An antibody Fv against a UvrC fragment: what each replacement does at the interface

The target is excinuclease ABC subunit C (UvrC) from an Omnitrophica bacterium, possibly just one domain of it. UvrC is the subunit that cuts damaged DNA during bacterial nucleotide excision repair. No experiments stand behind what follows: the structures and the binding effects alike are computational predictions.

Target sequence: MHYVYILQSQTDREKYYVGLTDNIERRLGQHNHSPTCNYTKKYAPWELRMYLAFKDRQKASEFEVYLKSPSGKAFLQKRLI

The binder is an antibody Fv, a heavy and a light variable domain. Its residues carry the prefixes H: and L:, and residues without a prefix belong to the target. Numbering runs sequentially along each chain, so it does not follow an antibody numbering scheme.

Starting design: VH: DVKLVESGGGLVKLGGSLKLSCAASGFTLSFGDMSWVRQTPEKRLELVATIVFPDGGTYHPDTMKGRFTISRDNAKNTLYLQMSSLKSEDTALYYCARFVSSSDIDMSYWGQGTTLTVSS VL: DVVMTQTPLSLPVSLGDPASISCRSSQSLDDNFGETSLHWYLQKPGQSPKLLIYKVSNRASGVPDKFSGSGSGTDFTLKISRVEAEDQGVYFCSQKKQNPYTFGGGTKLEIK

The site combines a strand (Y16, Y17, V18), the loop residues E14, K15 and S69, and helical residues from Y39 and Q58 through E62, F63, Y66, K68 and P70 to K73, L76 and Q77. It is rich in lysines and tyrosines, with some exposed greasy surface. In the starting model, L:D31 and L:E35 form salt bridges with K73, while L:F33 lies against Y16, V18, K73, L76 and Q77. L:N32 bonds to K15, Y16 and Y39, and L:Y101 covers P70. On the heavy chain, H:F31 meets E62, H:D33 hydrogen-bonds to S71, H:F53 and H:P54 contact Y66, and H:S103 hydrogen-bonds to K68.

The first variant carries L:G34->F. L:G34 sits in CDR-L1, between the residues that grip K73, and makes only slight contact with Y39. The predicted effect of L:G34->F on binding is detrimental, and the parent stays as it was. The model cannot place the variant with confidence, so there are no new contacts to read. A likely reason is size: a bulky ring replaces a residue with no side chain in a crowded loop.

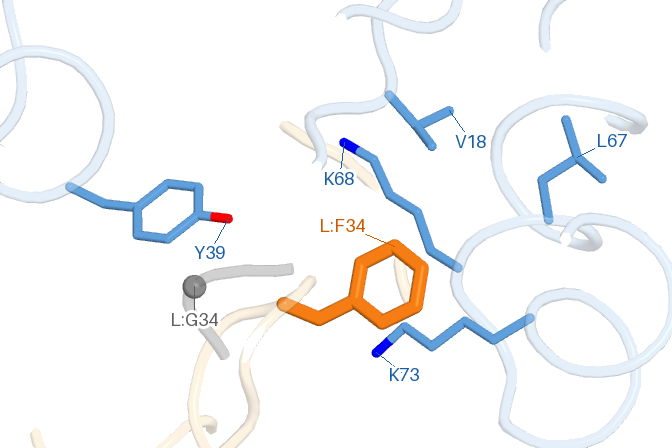
Close-up of L:G34->F, laid onto the earlier design's pose, with the old side chain in gray, the new one in orange and target residues V18, Y39, L67, K68 and K73 in blue. Throughout, dashed lines are the polar contacts of just the one model drawn; the text goes by what most predictions agree on, which may be fewer bonds.

The next variant carries L:N99->G in CDR-L3, where the asparagine lightly touches P70 and S71. With L:N99->G installed, the binder is predicted to be inferior, and N99 is kept. The variant's pose is uncertain. Glycine has no side chain to offer P70 and S71, which probably costs some contact.

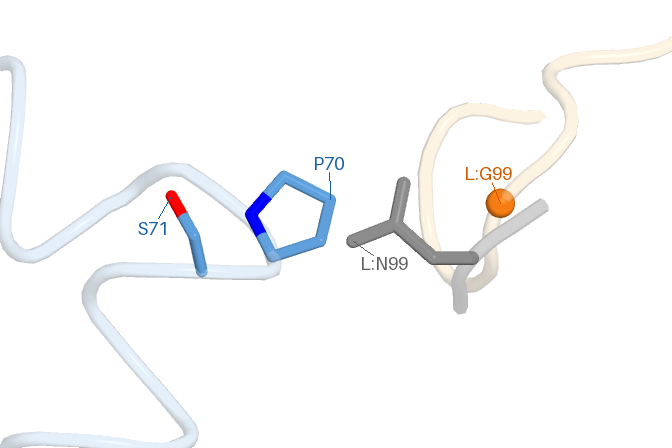
Close-up of L:N99->G, with target residues P70 and S71.

L:D31->I replaces one of the two CDR-L1 acids that form salt bridges with K73. For this variant the predicted verdict is a severely impaired binder, and the parent keeps D31. No reliable pose emerges. Isoleucine carries no charge, so it cannot pair with the lysine, and that loss is the probable cause.

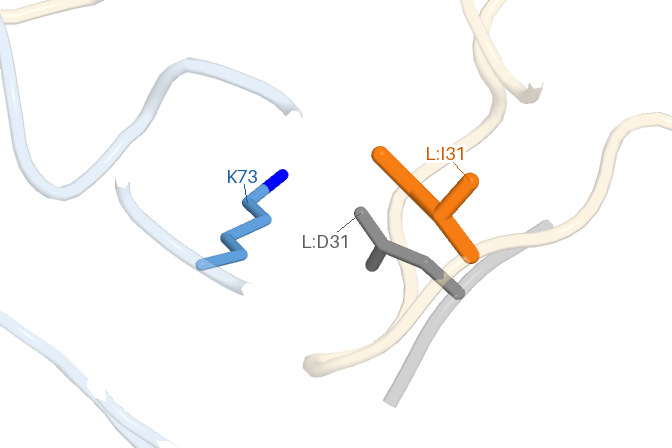
Close-up of L:D31->I, laid onto the earlier design's pose, with target residue K73.

L:G34->R returns to the glycine beside Y39, this time with a long, positively charged side chain. In this variant, the binder's hold on the target is predicted to be weaker, so G34 remains. Again the model offers no dependable placement. Arginine is large, like the phenylalanine tried here, and it also brings positive charge near K68 and K73; either could plausibly hurt.

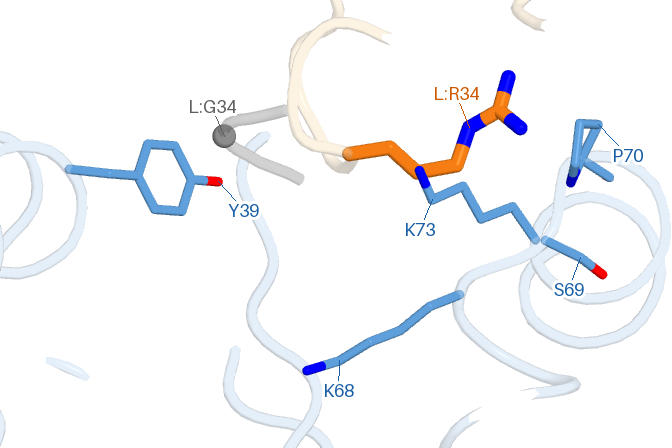
Close-up of L:G34->R, laid onto the earlier design's pose, with target residues Y39, K68, S69, P70 and K73.

H:G32->F moves to CDR-H1. H:G32 has no lasting contact with the target, though its neighbors H:F31 and H:D33 reach E62 and S71. The predicted effect of H:G32->F on binding is detrimental, and the parent is unchanged. The variant's pose is not trustworthy. Since the glycine contributes no contact of its own, the contacts do not explain the loss; a large ring disturbing the neighboring residues is one possibility.

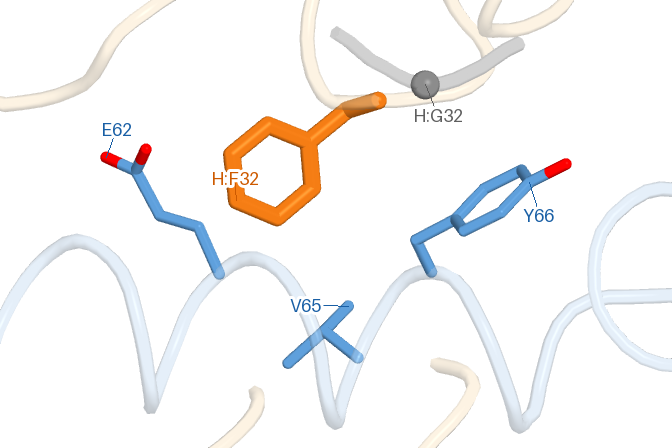
Close-up of H:G32->F, with target residues E62, V65 and Y66.

L:E35->D shortens the second CDR-L1 acid, which forms a salt bridge with K73, while keeping its charge. With L:E35->D installed, the binder is predicted to be superior, and this variant becomes the parent. The aspartate keeps the salt bridge with K73, while H:S103 loses its hydrogen bond to K68. The contact list therefore does not show where the gain comes from; perhaps the shorter acid simply fits this spot better.

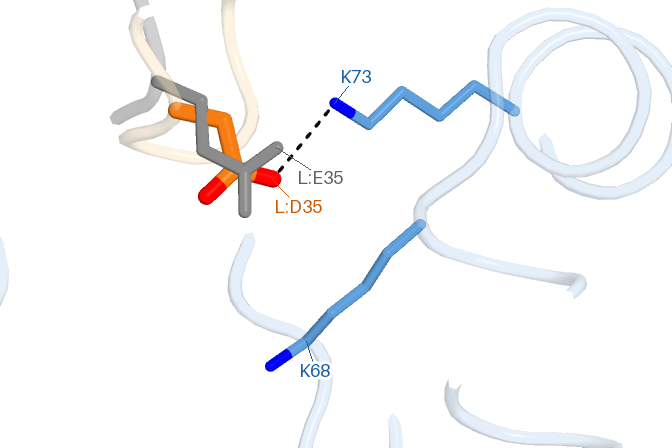
Close-up of L:E35->D, with target residues K68 and K73.

L:G34->Y tests the glycine in the new parent, where it lightly touches Y16 and Y39. For this variant the predicted verdict is a severely impaired binder, and G34 is retained. The model does not settle on a clear pose. Tyrosine could in principle suit a tyrosine-rich surface, but its bulk probably outweighs that here, as with the other large side chains tried at this position.

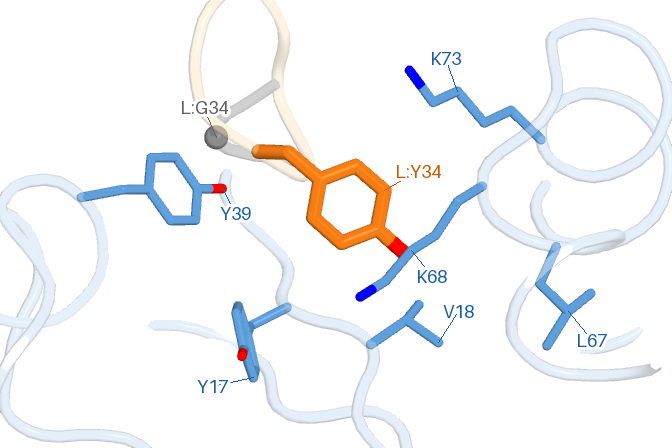
Close-up of L:G34->Y, with target residues Y17, V18, Y39, L67, K68 and K73.

L:D35->A removes the charged group from the aspartate that forms a salt bridge with K73. In this variant, the binder's hold on the target is predicted to be far weaker, and D35 stays in the parent. No well-defined pose is found. Alanine is small enough to fit easily, so the missing negative charge, rather than crowding, is the likelier cause.

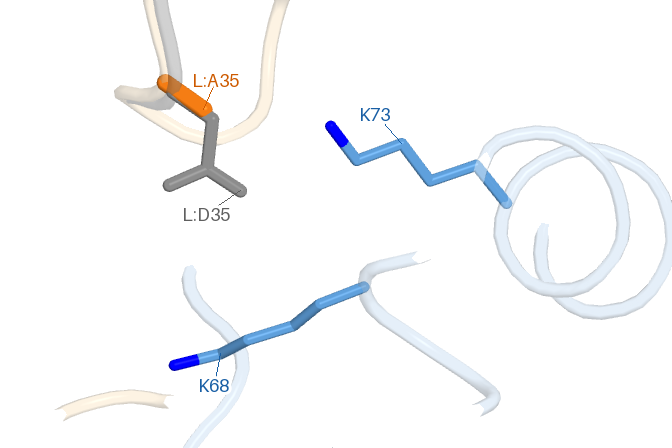
Close-up of L:D35->A, with target residues K68 and K73.

L:G34->R is the arginine replacement again, now with aspartate rather than glutamate at L:35. The glycine lightly touches Y16 and Y39. The predicted effect of L:G34->R on binding is strongly detrimental in this parent, which is left as it was. The placement is once more unreliable. Size and like charge near the target's lysines remain the plausible reasons, and the shorter acid next door does not make arginine tolerable.

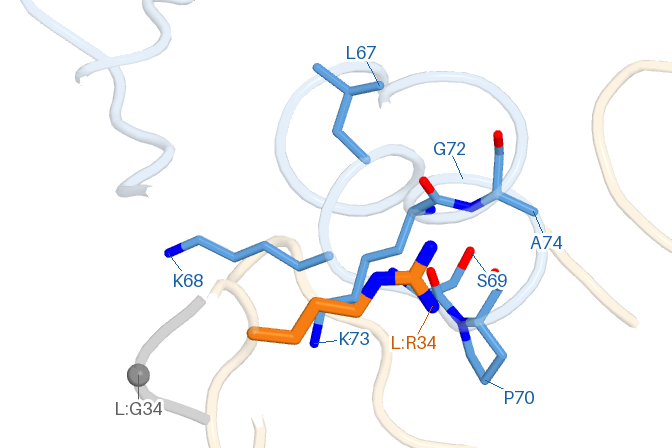
Close-up of L:G34->R in the later parent, laid onto the earlier design's pose, with target residues L67, K68, S69, P70, G72, K73 and A74.

H:P54->S changes CDR-H2, where the proline rests against Y66. With H:P54->S installed, the binder is predicted to be equivalent, and the parent keeps P54. Serine still touches Y66 and adds a hydrogen bond to it, while L:K55 no longer sits close to the like-charged K68. Both changes look helpful on paper, yet neither shows up in the outcome. The new polar contact may merely offset the loss of proline's nonpolar surface.

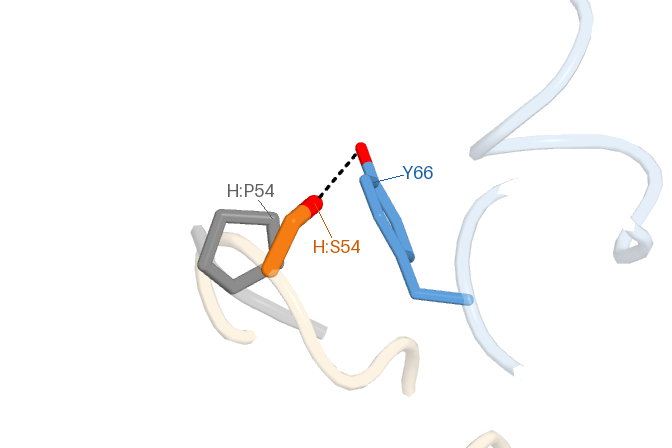
Close-up of H:P54->S, with target residue Y66.

L:Q98->P is in CDR-L3, where the glutamine lightly touches P70. For this variant the predicted verdict is an impaired binder, and Q98 is kept. The proline has no stable contact with the target. Elsewhere, H:V52 loses S71, L:F33 loses V18 and L:Y101 loses P70, although L:D35 now lies against K73 as well. Proline restricts the backbone, so a shifted loop may account for the scattered losses.

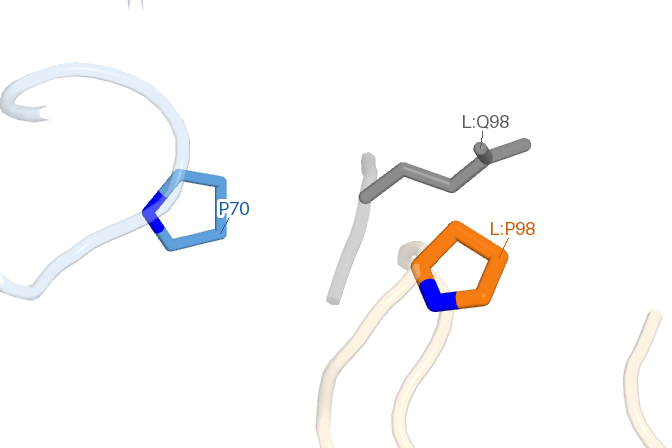
Close-up of L:Q98->P, with target residue P70.

L:G34->L places a nonpolar, non-aromatic side chain at the glycine that grazes Y16 and Y39. In this variant, the binder's hold on the target is predicted to be far weaker, and the parent keeps its glycine. No pose can be trusted. Aromatic, charged and aliphatic side chains have now all been predicted to do harm here, which suggests that bulk itself is the problem.

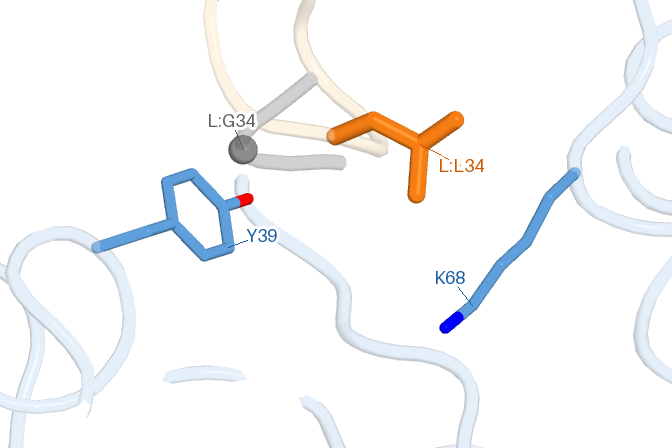
Close-up of L:G34->L, with target residues Y39 and K68.

H:P54->F revisits the CDR-H2 proline that rests against Y66. The predicted effect of H:P54->F on binding is favorable, and this variant becomes the parent. The phenylalanine contacts F63 as well as Y66, and L:D35 now also lies against K73. A large aromatic ring suits this pair of aromatic target residues, which probably explains why it helps where serine does not.

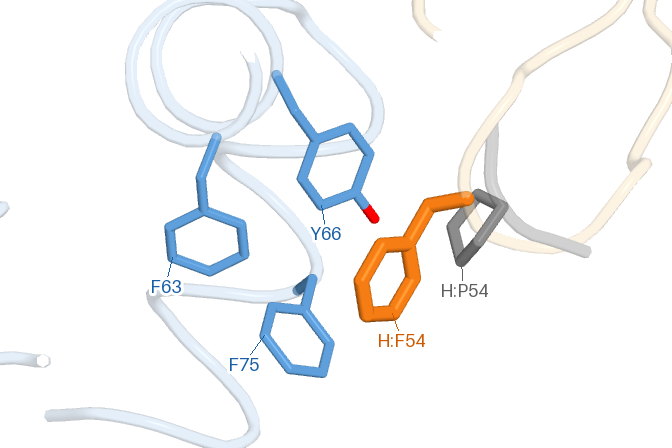
Close-up of H:P54->F, with target residues F63, Y66 and F75.

H:I105->T lies in CDR-H3, at a residue with no lasting contact with the target. With H:I105->T installed, the binder is predicted to be superior, and the replacement is carried forward. Threonine makes no lasting contact either, so the interface does not explain the gain. An indirect effect within the binder is possible, but nothing here demonstrates one.

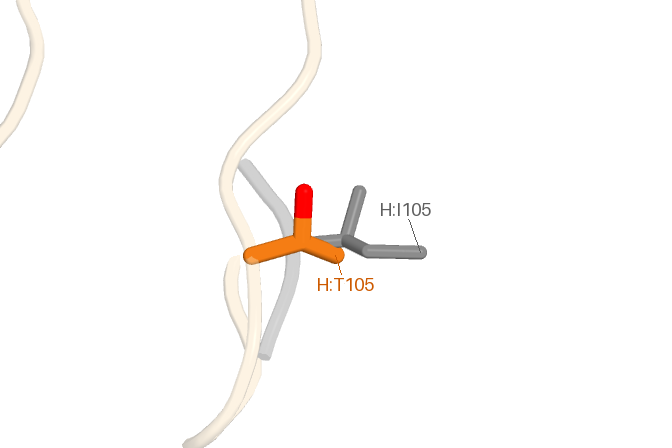
Close-up of H:I105->T, where no target residue is close enough to be drawn.

H:D55->P replaces the aspartate that follows H:F54 in CDR-H2 and lightly touches Y66. For this variant the predicted verdict is an impaired binder, and D55 stays. The proline still only grazes Y66. H:F54 trades F63 for F75 and gains a backbone hydrogen bond to Y66, H:F31 picks up F63, and L:D35 loses its salt bridge with K68 and its packing against K73. Rigid, uncharged proline probably suits this turn less well, and the lost lysine contacts may add to the cost.

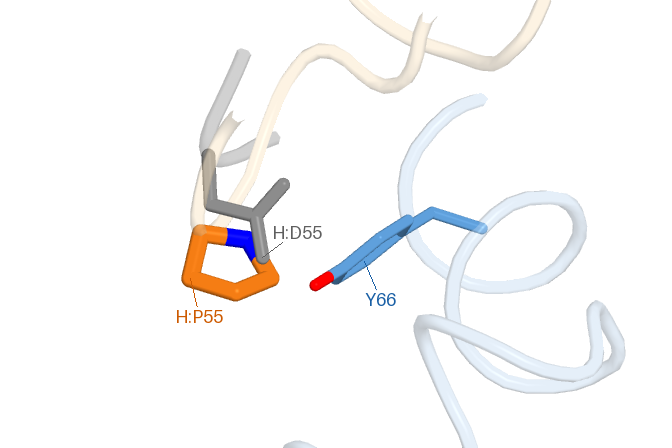
Close-up of H:D55->P, with the old binder laid onto the new pose and target residue Y66.

H:D55->E keeps the charge at the same position but lengthens the side chain, starting from the same light touch on Y66. In this variant, the binder's hold on the target is predicted to be weaker, and the parent again keeps D55. The glutamate has no stable contact with the target. H:D33 hydrogen-bonds to S71 and H:F54 reaches F75, but L:D35 again loses its salt bridge with K68 and its packing against K73. Negative charge alone is evidently not enough here; length seems to matter too.

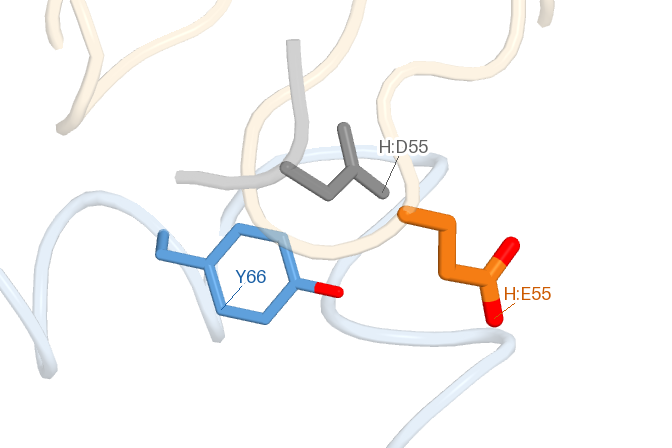
Close-up of H:D55->E, with target residue Y66.

L:F33->T replaces the CDR-L1 phenylalanine that lies against Y16, K73, L76 and Q77. The predicted effect of L:F33->T on binding is detrimental, and F33 is retained. Threonine makes only light contact with the same area, and L:N32 gains a hydrogen bond to Q77 but gives up its contacts with E14 and K15. The smaller side chain probably covers too little of this largely nonpolar patch.

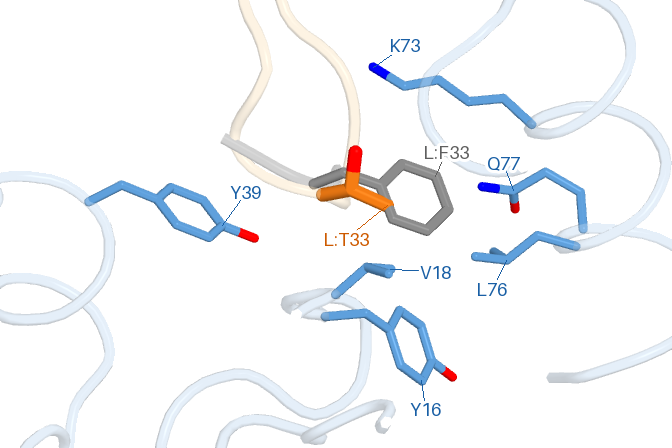
Close-up of L:F33->T, with target residues Y16, V18, Y39, K73, L76 and Q77.

L:N99->Y returns to the CDR-L3 asparagine, which lightly touches P70 in this parent. With L:N99->Y installed, the binder is predicted to be superior, and the variant becomes the parent. The tyrosine lies against both P70 and S71, and H:S30 gains a hydrogen bond to E62. The broad aromatic ring likely covers the proline better than asparagine does, consistent with the poor showing of glycine here.

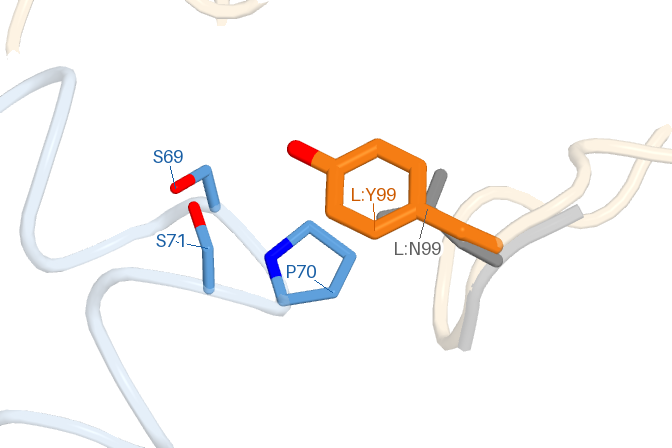
Close-up of L:N99->Y, with target residues S69, P70 and S71.

This last variant is the best of the run. It differs from the starting design by L:E35->D, H:P54->F, H:I105->T and L:N99->Y, and is predicted to be a far better binder.

Final design: VH: DVKLVESGGGLVKLGGSLKLSCAASGFTLSFGDMSWVRQTPEKRLELVATIVFFDGGTYHPDTMKGRFTISRDNAKNTLYLQMSSLKSEDTALYYCARFVSSSDTDMSYWGQGTTLTVSS VL: DVVMTQTPLSLPVSLGDPASISCRSSQSLDDNFGDTSLHWYLQKPGQSPKLLIYKVSNRASGVPDKFSGSGSGTDFTLKISRVEAEDQGVYFCSQKKQYPYTFGGGTKLEIK

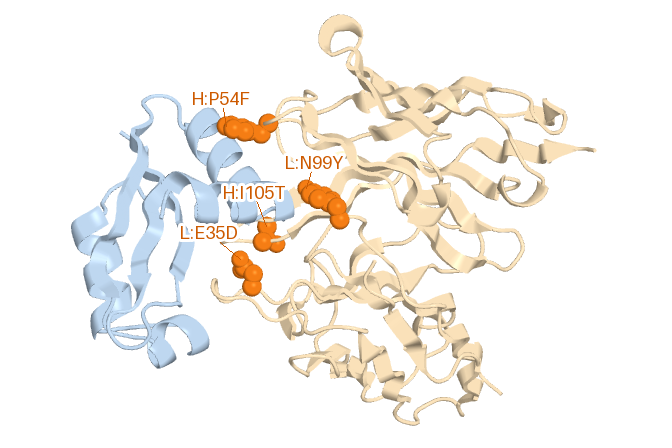
The whole final complex, with the target in pale blue, the binder in pale orange and the side chains that differ from the start as orange spheres.

Taken together, the predictions favor a binder that answers this target's lysines with acids and its aromatic and proline surfaces with rings. L:31 and L:35 carry the charged part of the interface, pairing with K73 and, from L:35, with K68 as well. Each is predicted to lose heavily when its charge is removed, and at L:35 aspartate is favored over glutamate. Between them, L:33 wants a large aromatic side chain against Y16, V18, L76 and Q77, while L:34 should stay glycine, since every larger residue tried there is predicted to weaken binding.

On the heavy chain, H:54 favors phenylalanine against F63 and Y66; serine's extra hydrogen bond brings no predicted gain over proline. H:55 favors aspartate, which hydrogen-bonds to Y66 in the final model, over both proline and the longer glutamate. In CDR-L3, L:99 favors tyrosine over P70 and S71, and proline at L:98 is best avoided. Glycine at H:32 also looks worth keeping, though its single test does not show why. Threonine at H:105 is favored too, but with no contact to explain it, it is a result to note rather than a rule to reuse.